# Fitting an antibody Fv to a bacterial carboxymuconolactone decarboxylase-like protein

The target, a carboxymuconolactone decarboxylase-like domain-containing protein: MAEQPTWIQQLQQRTPQFAESYLAQRENILKDGAIPAKYKILMTMIVDAITAHPDGCANIANRARAAGASEAEINEAVEVAYLFGGTPALVTAVNAFRTS

The starting Fv: VH: EVQLLESGGGLVQPGGSLRLSCAASGFTFDNSLLSWVRQAPGKGLEWVSSIFLDDGLTYYADSVKGRFTISRDNSKNTLYLQMNSLRAEDTAVYYCARDSLDDDNYYYGMAVWGQGTTVTVSS VL: QAVLTQPASLSASPGASASLTCTLRSGINVGDYYIYWYQQKPGSPPQYLLRYDSDSDKQQGSGVPSRFSGSKDASANAGILLISGLQSEDEADYYCMINQYMYKVFGGGTKLTVL

A model of the two together, with the target as the first chain:
Amino acid sequence: MAEQPTWIQQLQQRTPQFAESYLAQRENILKDGAIPAKYKILMTMIVDAITAHPDGCANIANRARAAGASEAEINEAVEVAYLFGGTPALVTAVNAFRTS
Amino acid sequence: EVQLLESGGGLVQPGGSLRLSCAASGFTFDNSLLSWVRQAPGKGLEWVSSIFLDDGLTYYADSVKGRFTISRDNSKNTLYLQMNSLRAEDTAVYYCARDSLDDDNYYYGMAVWGQGTTVTVSS
Amino acid sequence: QAVLTQPASLSASPGASASLTCTLRSGINVGDYYIYWYQQKPGSPPQYLLRYDSDSDKQQGSGVPSRFSGSKDASANAGILLISGLQSEDEADYYCMINQYMYKVFGGGTKLTVL
């Protein structure tokens, strides 16, 4: 049984050298630096909510959890998305909350 | 109940290849983080690789990057570790682990572990 | 410079308490990390014990006795596993772990001997 390829898998298939460069940059930007990784990932969650990207805040929130973000920290990031992005951003950002 | 069962270990010569499998049951194989962790004889635990099951993004320890490939087959609920260019220092028991015991709250640490499968790299 | 440092061994008597430390290197702050703890007995896989961030954000592993608990010592930049009322079956190796980004980093482990 095959699963549907993700956008990253599609990028790797179609433009493998660009995909390699993109993934290397992504890791370099998001790993621990002056700002711990979990907070940078929450920043990307806020940007996704404000720009209404199709990837959904749920997936980014799970990456933040894997990097050590607490539910309280995720809740505050949702509030930040609302503060600058308004109700449309809030509607997207609530996908960061656990559904199960 | 969540269960993980590794297989595919064995004896291999340096420079050889081996593929480990981890059969998984008792959880939804679509939003978990699965990992391989190894333990050399008499040594501590060393994280090797992880895969997010939702988007398939993979991560590797520097010691194995470029030589090992983690993958999965969601239709078989199976995690794989393809190990190429094996070295003596890759000799270890290899464990499969799942980060989330319970979907209510967290991606965490590795809450569920398999029994391990032994890989020996020796001439 | 190891990310997490644990003493190699620790001995304690039955009925006493053992305090196992997991010290983070300079440049990272224990307050920013969940500290995960694992027990491993000879010939067996590791077993998850608990994680700790604060008294309001902690989790005990399934079936893990309450005599196992976590804490942090901010001045030492360390996570702590406390085992009270030590029993002979607590003799094992104990590992701490943190997540850095998507990477998992283990301490070197502490061998606890119960005499």

The site is mostly helical, with nonpolar L30, A37, I41, A66 and A67 among charged E27, D32 and R63. Target residues have no prefix, while H: and L: mark the antibody's heavy and light chains, each numbered sequentially. All structures and changes in binding here are predictions, not measurements.

## H:D55S + L:Y33F

What happens when H:D55S removes a charge and L:Y33F a hydroxyl?

Predicted affinity falls sharply. H:D55 normally forms a salt bridge with R63 and a backbone hydrogen bond to T6, while L:Y33 hydrogen-bonds to D32. The variant cannot be placed reliably, and either mutation could be responsible.

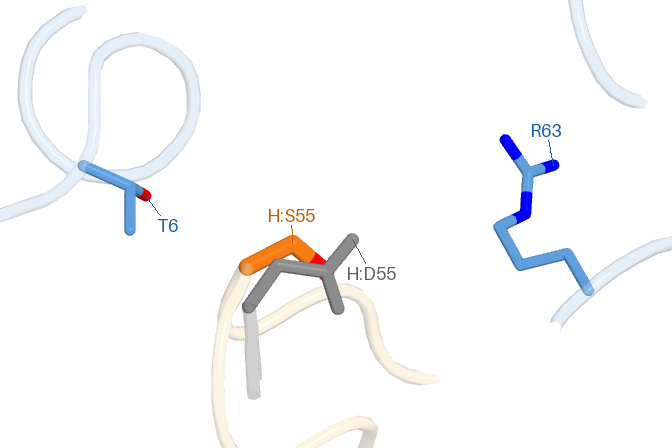
H:D55S near T6 and R63, with the old side chain gray, the new one orange and target residues blue. The close-ups each come from a single predicted structure, whose polar contacts are dashed; some don't hold up in repeat predictions, and the text doesn't count them.

## H:F52D + L:Y101Q

Can polar groups replace aromatic rings in H:F52D + L:Y101Q?

Computed binding goes far down. H:F52 rests against R63 and A66, and L:Y101 against E27, L30, K31, A37 and I41. Smaller polar groups probably cannot supply that packing, though their placement is uncertain.

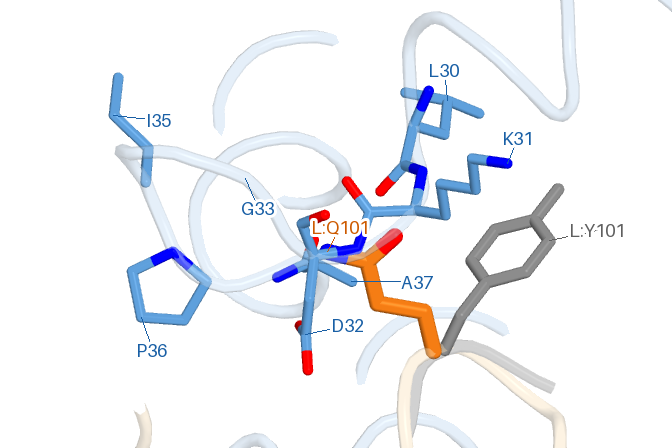
L:Y101Q overlaid on the earlier pose, near L30, K31 and A37.

## L:Q100R

How does a positive charge fare in L:Q100R?

It is expected to reduce affinity. The glutamine hydrogen-bonds to D32. Arginine could in principle pair with that acid, but no dependable structure emerges to explain the drop.

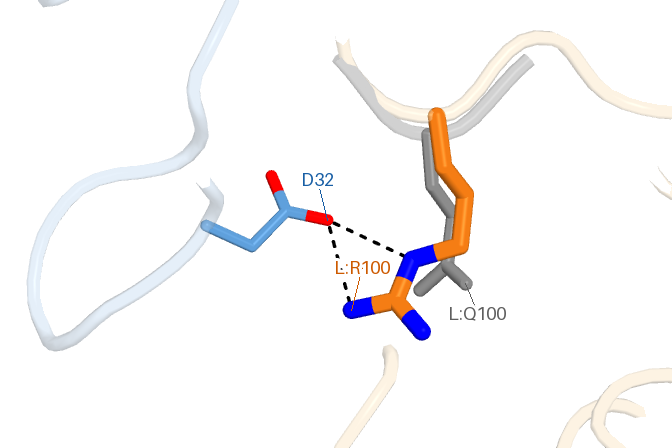
L:Q100R beside target D32.

## L:Y101E + L:M102Y

What does L:Y101E + L:M102Y do in CDR-L3?

Predicted affinity falls steeply, leaving the binding mode unresolved. Glutamate may be ill suited to the tyrosine's place by nonpolar L30 and I41 and acidic E27. Replacing L:M102, which touches R63, A66 and A67, could also contribute.

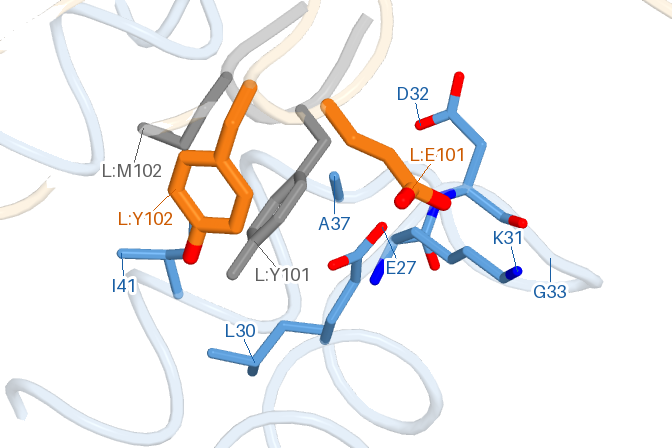
L:Y101E + L:M102Y overlaid on the earlier pose, near E27, L30 and I41.

## H:D55Q + H:D104N

Can amides stand in for acids in H:D55Q + H:D104N?

The pair is expected to reduce affinity greatly. No trustworthy complex results, but since H:D104 only grazes R98, losing the charge that pairs H:D55 with R63 is the likelier cause.

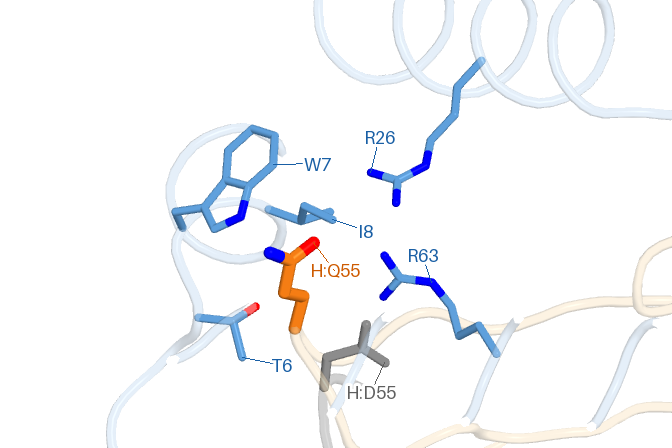
H:D55Q near T6, I8, R26 and R63.

## H:Y106K + L:D57E

What follows from H:Y106K + L:D57E, in CDR-H3 and CDR-L2?

Computed binding goes up, making this the running best. Whereas L:D57 hardly reaches S70, the longer glutamate lies against it and hydrogen-bonds to the A72 backbone. H:Y106 only brushes R98, and the lysine finds no stable partner. Elsewhere, H:L57 gains contact with L23, and H:L101 with N62 and A66. The glutamate's reach may help, but this step does not isolate it.

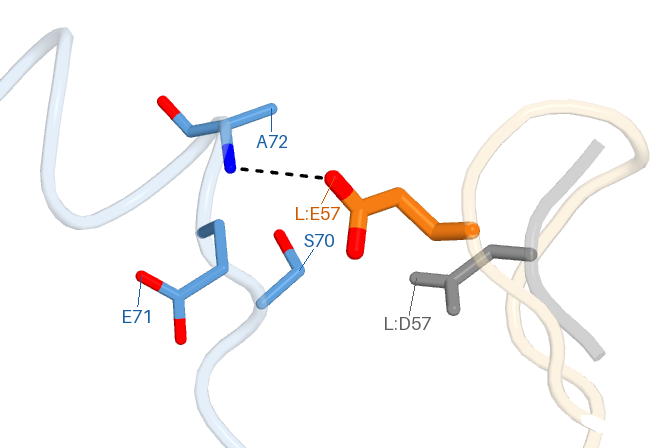
L:D57E beside S70, E71 and A72.

## L:D32F

Does CDR-L1 suit another ring, as in L:D32F?

Predicted affinity falls. Phenylalanine keeps the packing against P36 and Y39 and the backbone hydrogen bond to K38, but loses the aspartate's hydrogen bond to Y39, a plausible cause. H:L101 also loses a backbone hydrogen bond to R98.

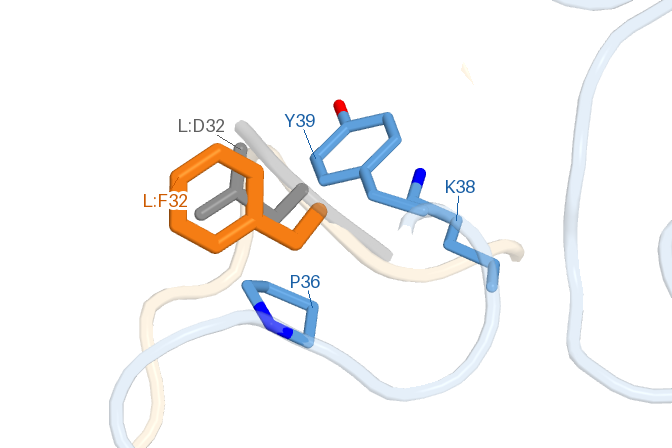
L:D32F among P36, K38 and Y39.

## H:F52D + L:E57Y

What if H:F52D comes with L:E57Y?

Computed binding goes down heavily, and the new contacts are uncertain. The pair removes both the ring against R63 and A66 and the glutamate reaching S70 and A72, so either loss may matter.

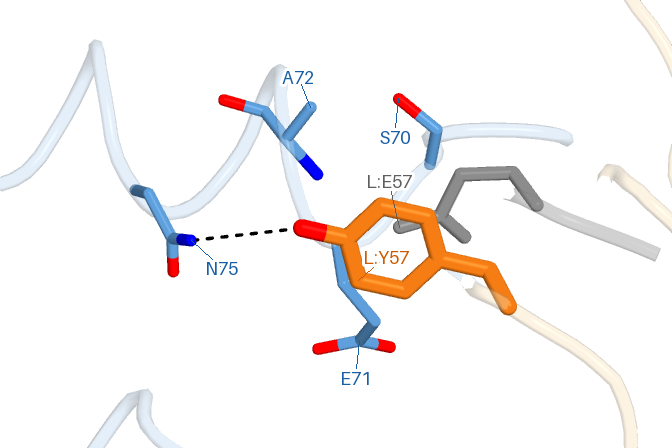
L:E57Y near S70, E71, A72 and N75.

## L:Y33R

How does arginine compare with tyrosine in L:Y33R?

Predicted affinity rises, and the mutation is kept. The hydrogen bond to target D32 becomes a salt bridge. That charge pairing apparently outweighs the contacts lost between H:L101 and A66 and R98, and between L:D32 and P36.

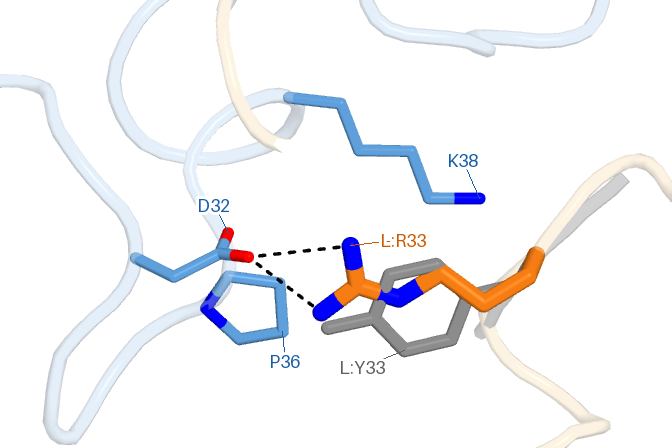
L:Y33R near target D32, P36 and K38.

## H:L101M

Does the more flexible side chain of H:L101M matter?

Computed binding is essentially unchanged, so leucine stays. It touches N62 and R65, while methionine makes no lasting contact, suggesting that this packing contributes little.

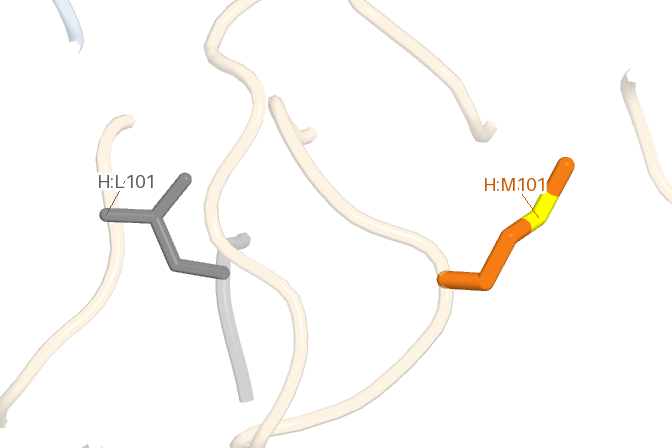
H:L101M, with the old binder overlaid on the new pose and no target residue near enough to draw.

## L:Y34F + L:M102F

What do the phenylalanines of L:Y34F + L:M102F bring?

They are expected to enhance affinity, and both join the running best. L:F34 retains the tyrosine's contacts with G68 and S70. L:F102 keeps methionine's contacts with R63, A66 and A67 and also reaches I41, although L:N99 loses its hydrogen bond to the A66 backbone. Fuller nonpolar packing may explain the gain, but neither mutation is tested alone.

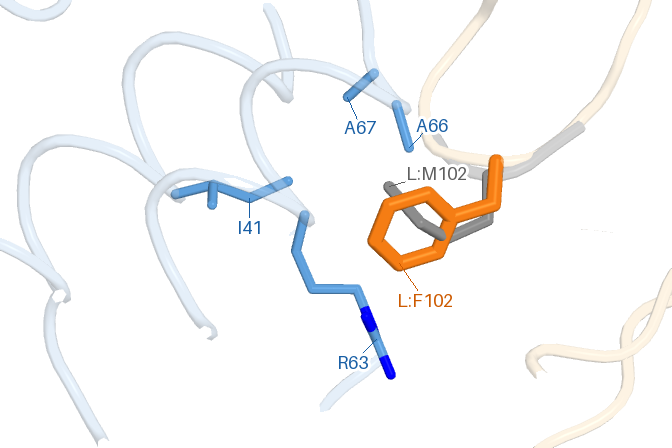
L:M102F among I41, R63, A66 and A67.

## H:F29L + L:N99I

Where do the aliphatic side chains of H:F29L + L:N99I lead?

Computed binding goes up, and both carry forward. Neither H:F29 nor its replacement steadily touches the target, and L:I99 meets A67 as asparagine does. H:L101 loses touch with R65. These contacts do not explain the gain.

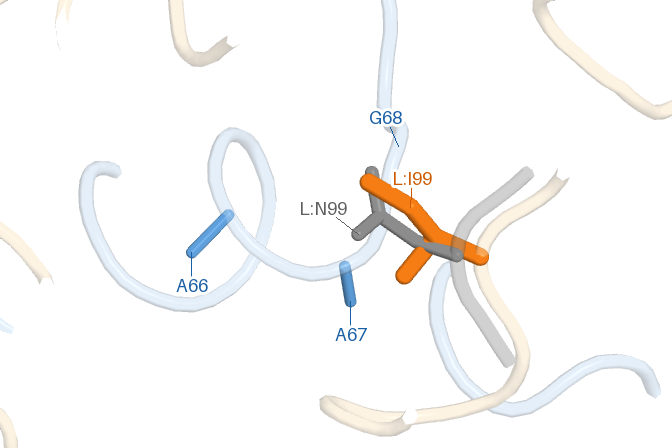
L:N99I beside A66, A67 and G68.

## H:F52Y + L:Q100N

What about adding a hydroxyl and shortening an amide, with H:F52Y + L:Q100N?

Predicted affinity falls sharply. H:Y52 keeps R63 but loses A66, while L:N100 still touches D32 and adds a hydrogen bond to its backbone. H:R72 gains a salt bridge to E3, but the links from H:D55 to Q9, H:K106 to E71 and L:Y101 to D32 disappear. Even conservative mutations seem able to shift the wider interface.

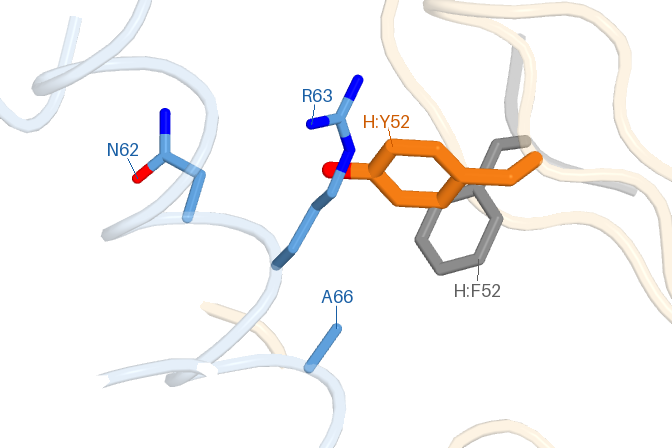
H:F52Y near N62, R63 and A66.

## H:L57I + L:Y101T

How do beta-branched residues fare in H:L57I + L:Y101T?

Computed binding goes down a long way. H:I57 preserves leucine's contacts with I8 and L23. L:T101 still touches K31 and A37 and hydrogen-bonds with D32, but no longer reaches E27, L30 or I41, probably the larger cost. H:D55 also loses its bond to Q9, and L:Y103 its packing against E27.

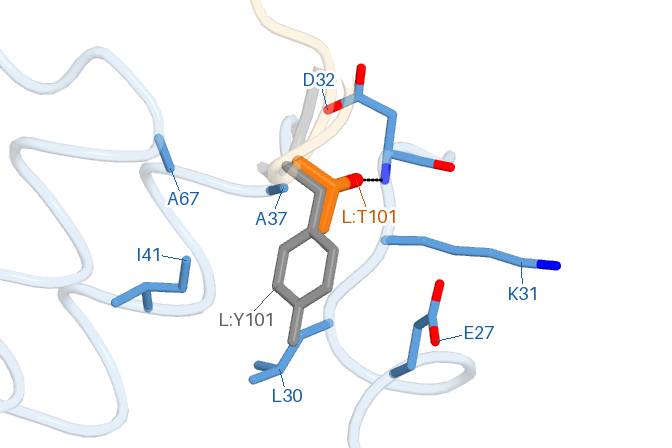
L:Y101T near E27, L30, K31, A37 and I41.

## H:K106T + L:Y101H

Can the smaller side chains of H:K106T + L:Y101H serve?

They are expected to reduce affinity severely. Threonine trades lysine's contacts with E71 and T99 for R98. Histidine retains L30, K31 and A37 but loses E27, I41 and the bond to D32, and H:Y108 leaves A66. The smaller ring may underfill its site, though either mutation could contribute.

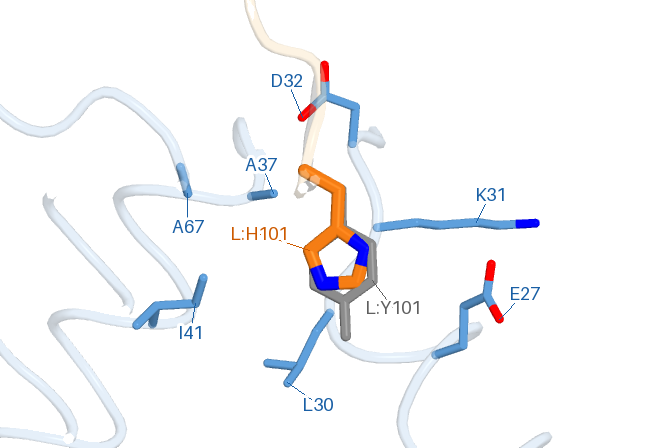
L:Y101H near E27, L30, K31, A37 and I41.

## H:D55L

What does H:D55L, swapping an acid for a similarly shaped hydrocarbon, do alone?

Predicted affinity falls greatly. Leucine touches I8 and R63, but the R63 salt bridge and Q9 hydrogen bond vanish, as do some light-chain contacts with E27, D32 and Y39. Together with the serine and glutamine variants, this suggests that the negative charge matters.

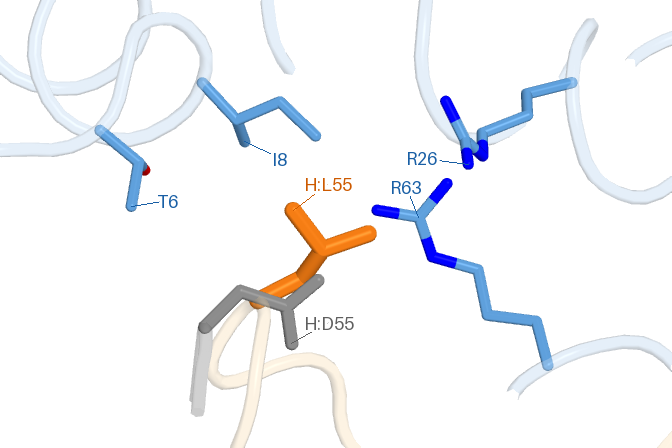
H:D55L near T6, I8, R26 and R63.

## L:F34W

Is there room for a larger ring with L:F34W?

Computed binding goes down. Tryptophan keeps the contacts with G68 and S70 and adds a hydrogen bond to the G68 backbone. However, H:K106, L:Q100 and L:Y103 lose packing against E71, D32 and E27 respectively, so its bulk may displace the antibody.

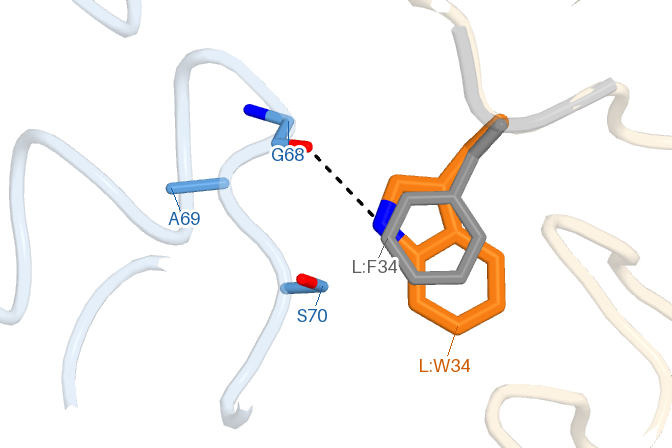
L:F34W beside G68, A69 and S70.

## What does this target want?

The best design carries H:F29L + H:Y106K + L:Y33R + L:Y34F + L:D57E + L:N99I + L:M102F, and its predicted affinity is far above that of the start.

Its sequence: VH: EVQLLESGGGLVQPGGSLRLSCAASGFTLDNSLLSWVRQAPGKGLEWVSSIFLDDGLTYYADSVKGRFTISRDNSKNTLYLQMNSLRAEDTAVYYCARDSLDDDNKYYGMAVWGQGTTVTVSS VL: QAVLTQPASLSASPGASASLTCTLRSGINVGDRFIYWYQQKPGSPPQYLLRYDSDSEKQQGSGVPSRFSGSKDASANAGILLISGLQSEDEADYYCMIIQYFYKVFGGGTKLTVL

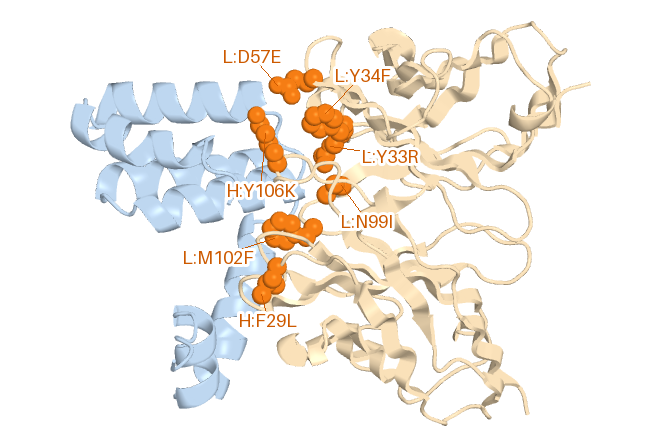
The final complex, with the target pale blue, the binder pale orange and mutated side chains as orange spheres.

The predictions favor complementary charges: H:D55, alongside H:D54, opposite R63, and L:R33 opposite target D32. They also favor keeping L:D32, which hydrogen-bonds to Y39. Single mutations support the choices of H:D55, L:R33 and L:D32.

Aromatic rings appear to carry the packing, with H:F52 on R63 and A66, L:Y101 across E27, L30, K31, A37 and I41, and L:F102 over I41, R63, A66 and A67. The longer acid L:E57 reaches the backbone of E71 and A72. The evidence for these choices comes from paired mutations and is less direct.

The predictions argue against neutralizing H:D55, shrinking L:Y101, making H:F52 more polar, or replacing L:Q100 with arginine or L:F34 with tryptophan. A new hydrogen bond should be weighed against the contacts lost elsewhere.